The binder, an antibody Fv, covers a surface of strands and loops on a thermonuclease family protein from Paracoccaceae. This surface mixes nonpolar side chains, charged groups and exposed backbone.

Target: MARAEEAPILEARVSKVLDGDTFTLSGESRRIRVWGLDAPEWNHQGGSTATSALRNLISGKHLHCAVLDADRYGRLVAQCLLPNGRDIAAEMIRSGTATEYCRYSGGYYGTC

Starting design: VH: QVQLVQSGAEVKKPGASVKVSCKASGYLFTFGFMHWVRQAPGQGLEWIGKIYPGNGETHFNQKFEDRATLTVDRSTSTVYMELSSLRSEDTAVYYCAKELVGVLRYWGQGTTVTVSS VL: DIQMTQSPSSLSASVGDRVTITCRTSGNVYNALAWYQQKPGKAPKLLIYNAKKLRDAVPSRFSGSGSGTDYTLTISSLQPEDFATYYCQHYYSQSLTFGGGTKVEIK

Predicted structure:
Amino acid sequence: MARAEEAPILEARVSKVLDGDTFTLSGESRRIRVWGLDAPEWNHQGGSTATSALRNLISGKHLHCAVLDADRYGRLVAQCLLPNGRDIAAEMIRSGTATEYCRYSGGYYGTC
Amino acid sequence: QVQLVQSGAEVKKPGASVKVSCKASGYLFTFGFMHWVRQAPGQGLEWIGKIYPGNGETHFNQKFEDRATLTVDRSTSTVYMELSSLRSEDTAVYYCAKELVGVLRYWGQGTTVTVSS
Amino acid sequence: DIQMTQSPSSLSASVGDRVTITCRTSGNVYNALAWYQQKPGKAPKLLIYNAKKLRDAVPSRFSGSGSGTDYTLTISSLQPEDFATYYCQHYYSQSLTFGGGTKVEIK
């Protein structure tokens, strides 16, 4: 099946933050996985901190997400921007609450 | 559909500056970095640097750090590259290229800059 | 800084030939590697990204392979429109480096 020439852009309000790298958007049934970001699971060390940081960063906000892939769990893997144009993965990495997923990002955020 | 349109050709004297514009159309302008790449006559591609339109973050090839300036105007979806203290070796075609997560997917048409005494 | 060595710098081939171009990196780039085609007077055109993924609308005779520090672009059966210069490029980390280019000429 031919892929789209450009990445689809989802534009919607955040409805729920599930953990430090996964959330949902209004009107989208599939979960959004933040591209290039690796956060501890909610039930592991650092997980509640990463989840709280993502929630503080994006809750209630209107995001633009470029869908780059879908993973084996049916999540949309996306690069997402805050209304001011800042990349949410970059913000989470800079704050130290999550790390760059280097195998996936190829060092895109510069912390590998 | 992303389209990048660059400003026209420039002729400059050594020691002058040049400012090349790259206007983007399409909803992907704020995603990822805008890059600048040049190509001297008969030579390969040389990366100059990149700017993130979302926050103004820049990265440069060390060779150009002292002379290159990248700026963005979000209201017009335009990125500018300024190169100062021009030398004859700076004669080249200058391209803007828009990445999608590191990959230079969209390219401008190129702007010829000629530096001659 | 990761350095790129692209070989050969030029080659001559006939229509129908299988063409192989290599790109070696000084450190692992974890498949953050792209291939571009450039014809005279034109901007480069993306062919392959993530080492092996073909961009939409690029003919299937183009393929990418390799991993780690050794990457290859292959044209399985060269066509007249494929005579061009080819560049590899890594996008690992915050820097970007192009290979020196490979000019593919008609024999």

All structures and outcomes here are computed, and none is measured. Numbering runs sequentially along each chain rather than following an antibody scheme.

## Round 1

How does heavy p.Tyr27Gln + p.Tyr52Phe + p.Gly102Leu + p.Arg105Thr compare with the start?

Prediction: It ranks far lower. Heavy Tyr27 originally rests against target Ile9, while the other replaced residues only graze the target. The variant has no reliable pose, so the cause is unclear.

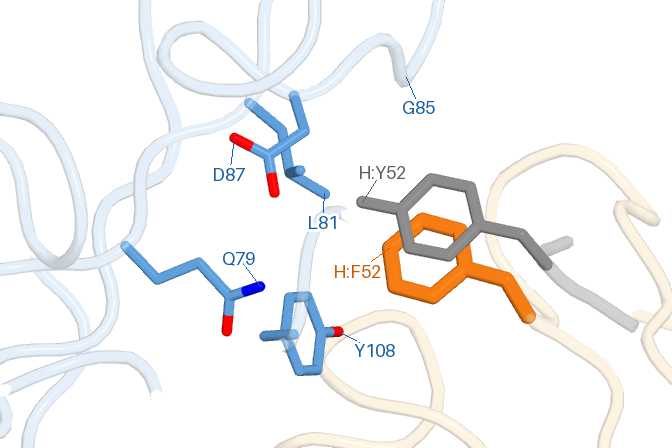
Heavy p.Tyr52Phe near target Leu81, Gly85 and Asp87, with the old side chain gray, the new one orange and target residues blue. Throughout, dashed lines are the polar contacts of just the one model drawn; a bond that most other predictions lack is treated as absent in the text.

## Round 2

What follows from heavy p.Leu28Arg + p.Glu99Val + p.Arg105Phe with light p.Gln94Tyr?

Prediction: The design ranks far lower, and its placement is uncertain. Heavy Glu99 normally hydrogen-bonds to target Tyr108, which a valine side chain cannot do. Light Gln94 bonds to the backbone of target Tyr108 and Tyr109, a reach that rigid tyrosine may not reproduce.

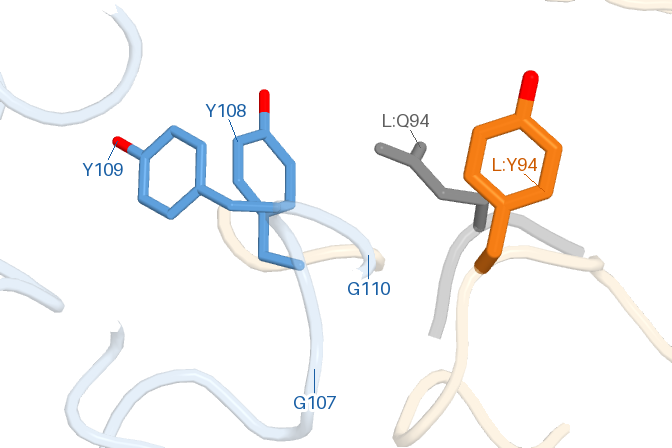
Light p.Gln94Tyr, laid onto the earlier pose, beside target Tyr108, Tyr109 and Gly110.

## Round 3

What about heavy p.Thr30Glu + p.Val101Gln with light p.Tyr91His + p.Gln94Asp?

Prediction: This also ranks far lower, with no dependable pose. Heavy Val101 sits against target Trp35 and Leu68, where a longer, polar glutamine may fit poorly. Aspartate at light 94 cannot donate hydrogen bonds to backbone carbonyls.

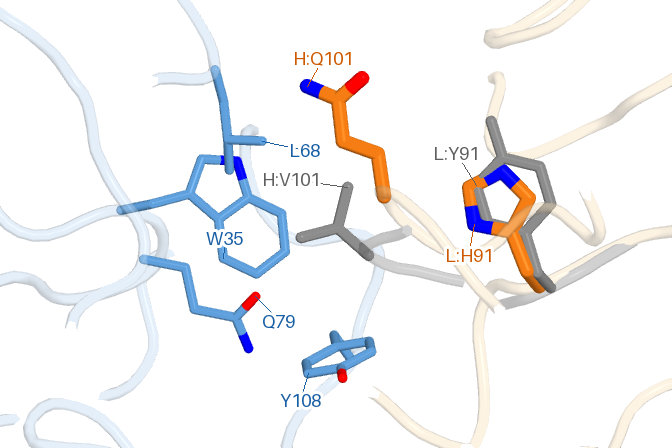
Heavy p.Val101Gln and light p.Tyr91His, laid onto the earlier pose, with target Trp35, Leu68 and Tyr108.

## Round 4

How do heavy p.Tyr27Leu + p.Phe33Leu and light p.Asp56Gly fare?

Prediction: They rank far lower. Heavy Leu27 leaves target Ile9, heavy Leu33 only brushes target Tyr108, and light Gly56 gives up packing on target Arg3. Heavy Leu100 also loses target Leu68. The lost packing probably outweighs a new salt bridge between light Lys53 and target Asp69.

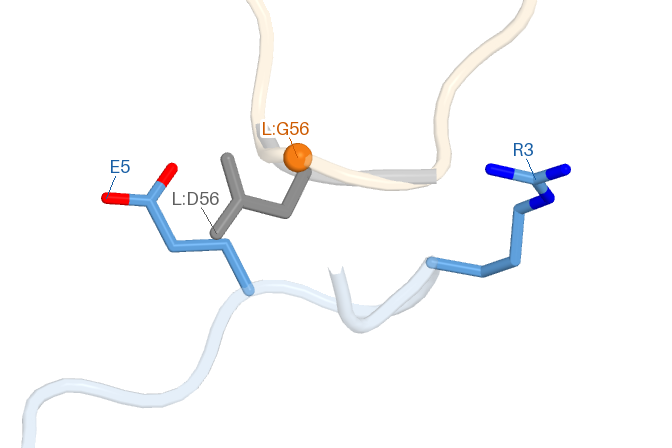
Light p.Asp56Gly near target Arg3 and Glu5, with the old binder laid onto the new pose.

## Round 5

Where does heavy p.Phe31Tyr with light p.Asp56Glu + p.Tyr92Asp land?

Prediction: It ranks far below the start, without a trustworthy pose. Heavy Phe31 nestles among target Ile9, His64, Cys65, Ala66, Gln79 and Leu81, where an added hydroxyl may be hard to accommodate. The ring of light Tyr92, which covers target Gly106, is also removed.

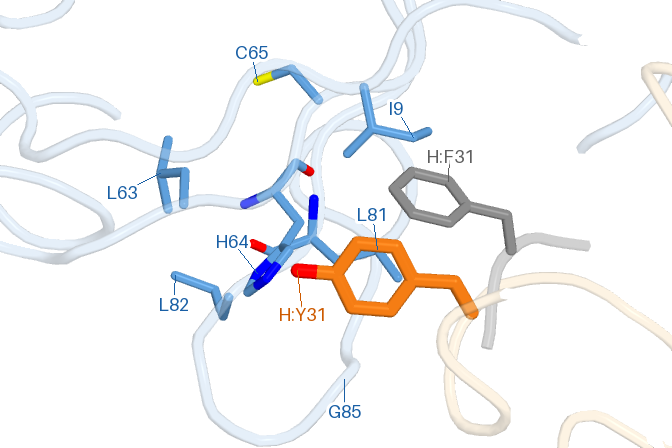
Heavy p.Phe31Tyr, laid onto the earlier pose, among target Ile9, His64, Cys65 and Leu81.

## Round 6

What happens with heavy p.Tyr27Asn + p.Gly32Leu + p.Leu100Ile and light p.Tyr92Phe?

Prediction: The variant ranks far lower and cannot be placed with confidence. Polar asparagine is an unlikely partner for target Ile9, and heavy Leu32 adds bulk where glycine skims target Gln79 and Tyr108. Either could contribute.

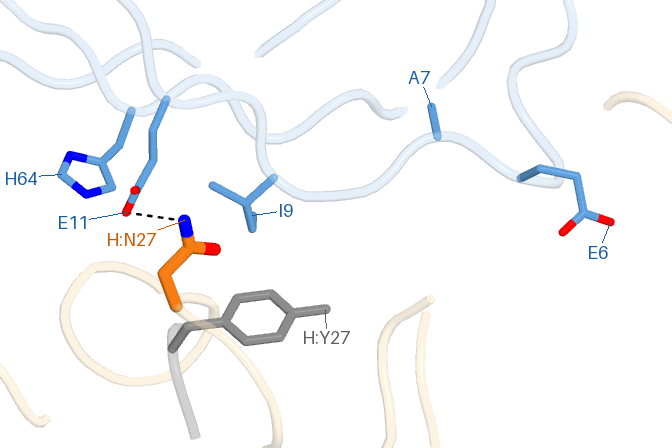
Heavy p.Tyr27Asn near target Ile9 and His64.

## Round 7

What do heavy p.Thr30Leu and light p.Gln94Arg do?

Prediction: The pair ranks higher and becomes the running best. Heavy Leu30, like threonine, only grazes target Leu81. Light Arg94 keeps the backbone hydrogen bonds to target Tyr108 and Tyr109 and adds packing on the latter. Its long, hydrogen-donating side chain plausibly suits this loop, though the substitutions are not tested separately.

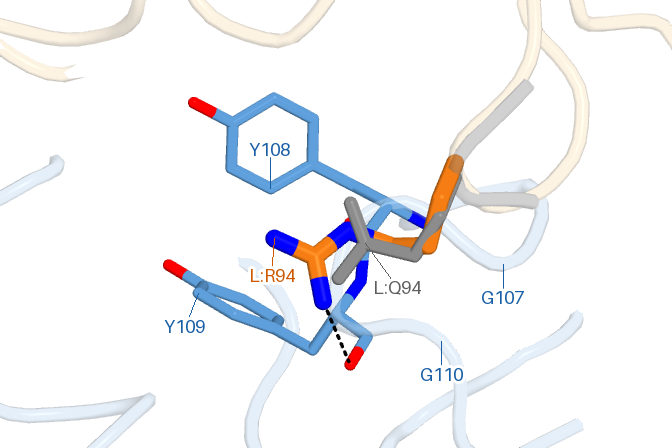
Light p.Gln94Arg beside target Tyr108, Tyr109 and Gly110.

## Round 8

How does heavy p.Glu99Asp with light p.Val29Ile + p.Ser93Asn + p.Arg94Gln compare?

Prediction: It ranks about level, so the running best stays. Heavy Asp99 keeps the hydrogen bond to target Tyr108 but loses the packing. Light Gln94 drops the bond to target Tyr109 yet still lies against it, so arginine may not be essential. Light Asn93 preserves a backbone-to-backbone bond with target Gly106.

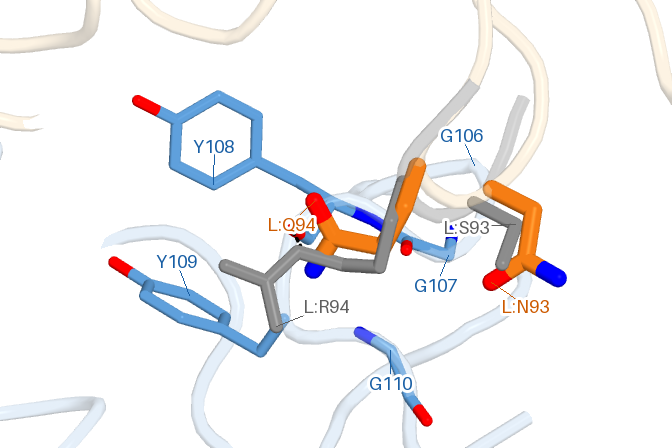
Light p.Arg94Gln + p.Ser93Asn along the target loop from Gly106 to Gly110.

## Round 9

What comes of heavy p.Tyr52Asn + p.Val101Ala + p.Leu104Met?

Prediction: This set ranks higher and is carried forward. Heavy Ala101 still touches target Trp35 and Leu68, and its backbone now hydrogen-bonds to target Gln79, perhaps because a smaller side chain allows a closer approach. Heavy Asn52 gives up tyrosine's bond to the target Gly85 backbone, and heavy 104 remains out of steady contact.

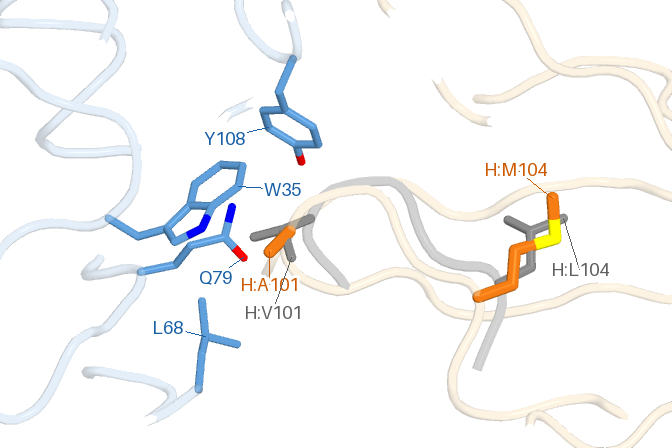
Heavy p.Val101Ala + p.Leu104Met with target Trp35, Leu68 and Gln79.

## Round 10

And heavy p.Phe33Glu + p.Gly54Pro with light p.Tyr91Phe?

Prediction: They rank lower than the running best. The pose shifts, heavy Glu33 scarcely reaches target Tyr108, and heavy Glu99 loses its hold on that tyrosine. New contacts, including a bond to it from the heavy Gly32 backbone, apparently fail to compensate.

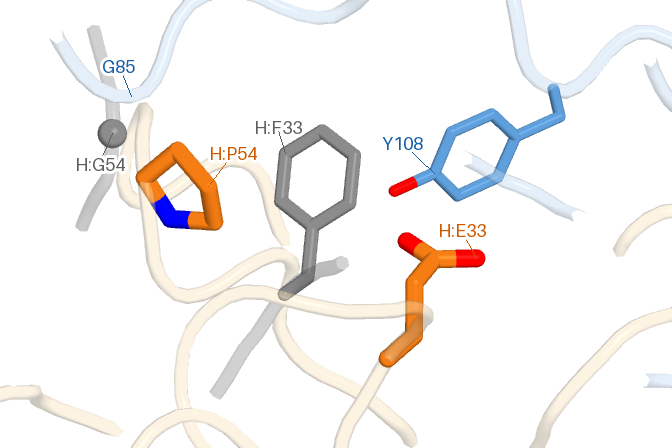
Heavy p.Phe33Glu + p.Gly54Pro with target Gly85 and Tyr108.

## Round 11

Where do heavy p.Glu99Asp and light p.Tyr30Ser + p.Tyr49Arg rank?

Prediction: They rank higher, and all are kept. At light 49, a framework position, tyrosine only brushes target Leu68, whereas arginine bonds to its backbone and forms a salt bridge with target Asp69. This is the likeliest source of the gain, since heavy Asp99 merely retains its bond to target Tyr108 and light 30 makes no lasting contact.

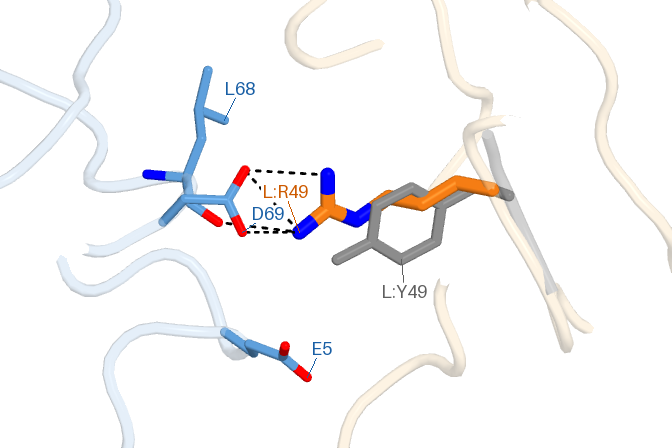
Light p.Tyr49Arg beside target Leu68 and Asp69.

## Round 12

What is the effect of heavy p.Phe31Ala + p.Arg105Gly with light p.Ala32Gln?

Prediction: The design ranks far lower. Of the broad patch under heavy Phe31, alanine reaches only target Leu81, probably leaving a gap. The pose shifts and light Arg49 loses its salt bridge, although light Gln32 gains a bond to the target Tyr104 backbone.

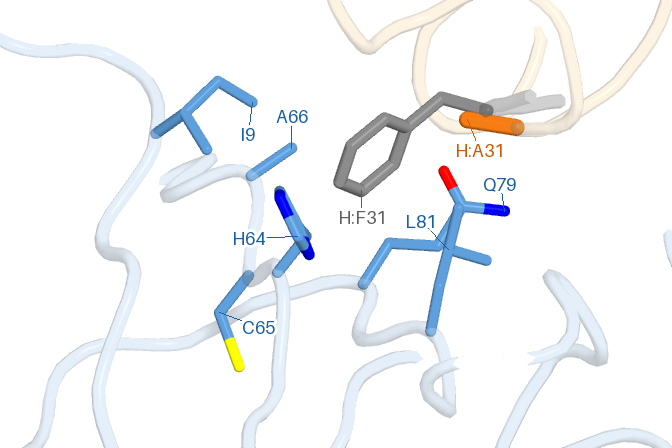
Heavy p.Phe31Ala among target Ile9, His64, Ala66 and Leu81.

## Round 13

How about heavy p.Gly32Met with light p.Arg49Ser + p.Lys53His + p.Asp56Trp?

Prediction: This combination ranks far lower. Light Ser49 loses contact, light His53 trades a salt bridge to target Asp69 for a hydrogen bond, and light Trp56 forfeits aspartate's bridge to target Arg3. The missing charge pairs likely matter more than the new packing of heavy Met32 on target Tyr108 and Tyr109.

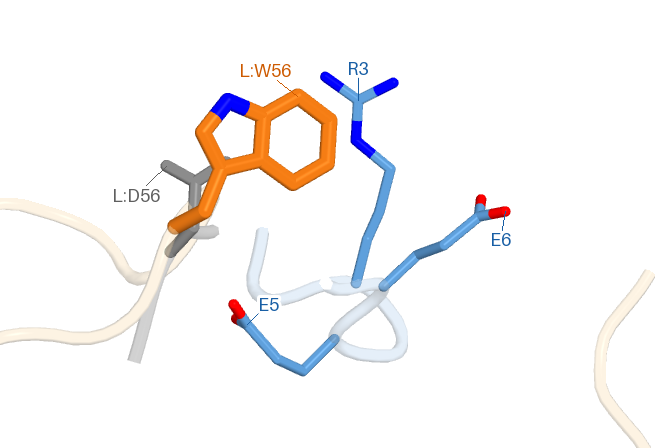
Light p.Asp56Trp near target Arg3, Glu5 and Glu6.

## Round 14

What results from heavy p.Tyr27Val with light p.Val29Ile + p.Ser93Asn + p.Leu96Gly?

Prediction: It ranks higher and takes over as the running best. Heavy Tyr27 by now packs only on target His64, while valine reaches target Ile9 too. Since leucine loses contact here in round 4, shape may matter as well as hydrophobicity. Heavy Tyr106 gains packing on target Glu6, and the light substitutions leave their own contacts unchanged.

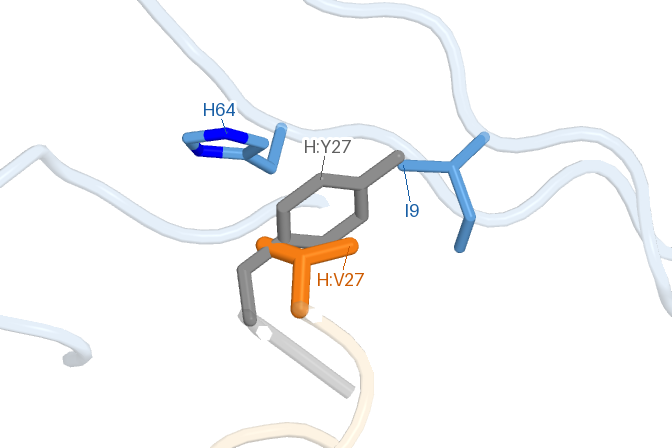
Heavy p.Tyr27Val beside target Ile9 and His64.

## Round 15

How do heavy p.Phe33Ile + p.Tyr106Asn and light p.Asp56Val compare?

Prediction: They rank lower and are dropped. Heavy Tyr106 bonds to the backbone of target Glu5 and Ala7 and lies against target Glu6, but asparagine, presumably too short, does neither. Heavy Ile33 still packs on target Tyr108, while heavy Leu100 loses target Leu68.

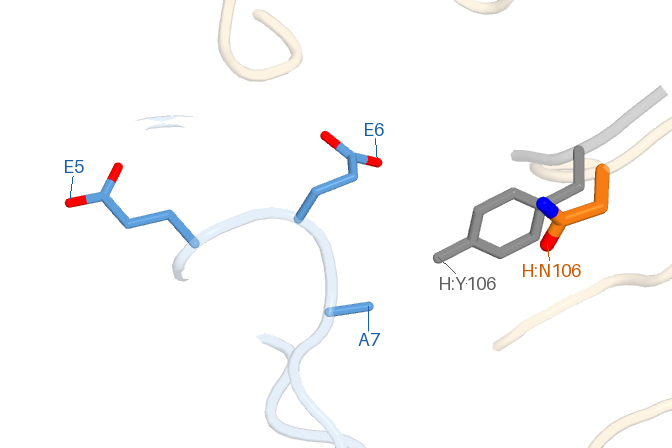
Heavy p.Tyr106Asn near target Glu5, Glu6 and Ala7.

## What this target favors

The overall best is the round 14 design, which combines the substitutions from rounds 7, 9, 11 and 14. It ranks far higher than the start and has a confidently modelled interface.

Final design: VH: QVQLVQSGAEVKKPGASVKVSCKASGVLFLFGFMHWVRQAPGQGLEWIGKINPGNGETHFNQKFEDRATLTVDRSTSTVYMELSSLRSEDTAVYYCAKDLAGVMRYWGQGTTVTVSS VL: DIQMTQSPSSLSASVGDRVTITCRTSGNISNALAWYQQKPGKAPKLLIRNAKKLRDAVPSRFSGSGSGTDYTLTISSLQPEDFATYYCQHYYNRSGTFGGGTKVEIK

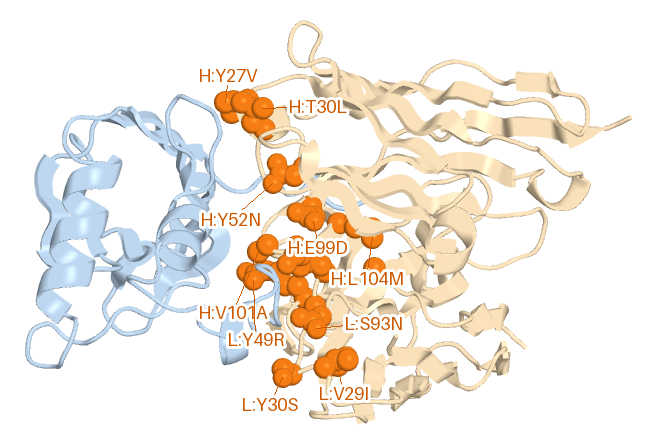
The final complex, with the target pale blue, the binder pale orange and side chains that differ from the start as orange spheres.

Substitutions always come in groups, so preferences at single positions are inferences. On the target's strands, the predictions favor nonpolar packing: phenylalanine at heavy 31 between target His64 and Leu81, valine at heavy 27 and leucine at heavy 28 on target Ile9, and leucine at heavy 100 with a small residue at heavy 101 against target Leu68.

Around target Tyr108, they favor phenylalanine at heavy 33, an acid at heavy 99 and a long hydrogen-bond donor at light 94. Positive charges at light 49 and 53 complement target Asp69, and tyrosine at heavy 106 reaches the target's N-terminal backbone.

The predictions argue against replacing either phenylalanine, enlarging heavy Gly32, placing polar amides at heavy 27 or 101, and removing the charges that face target Asp69. Every variant that replaces light Asp56 also ranks lower, although its shifting contacts do not fully explain why.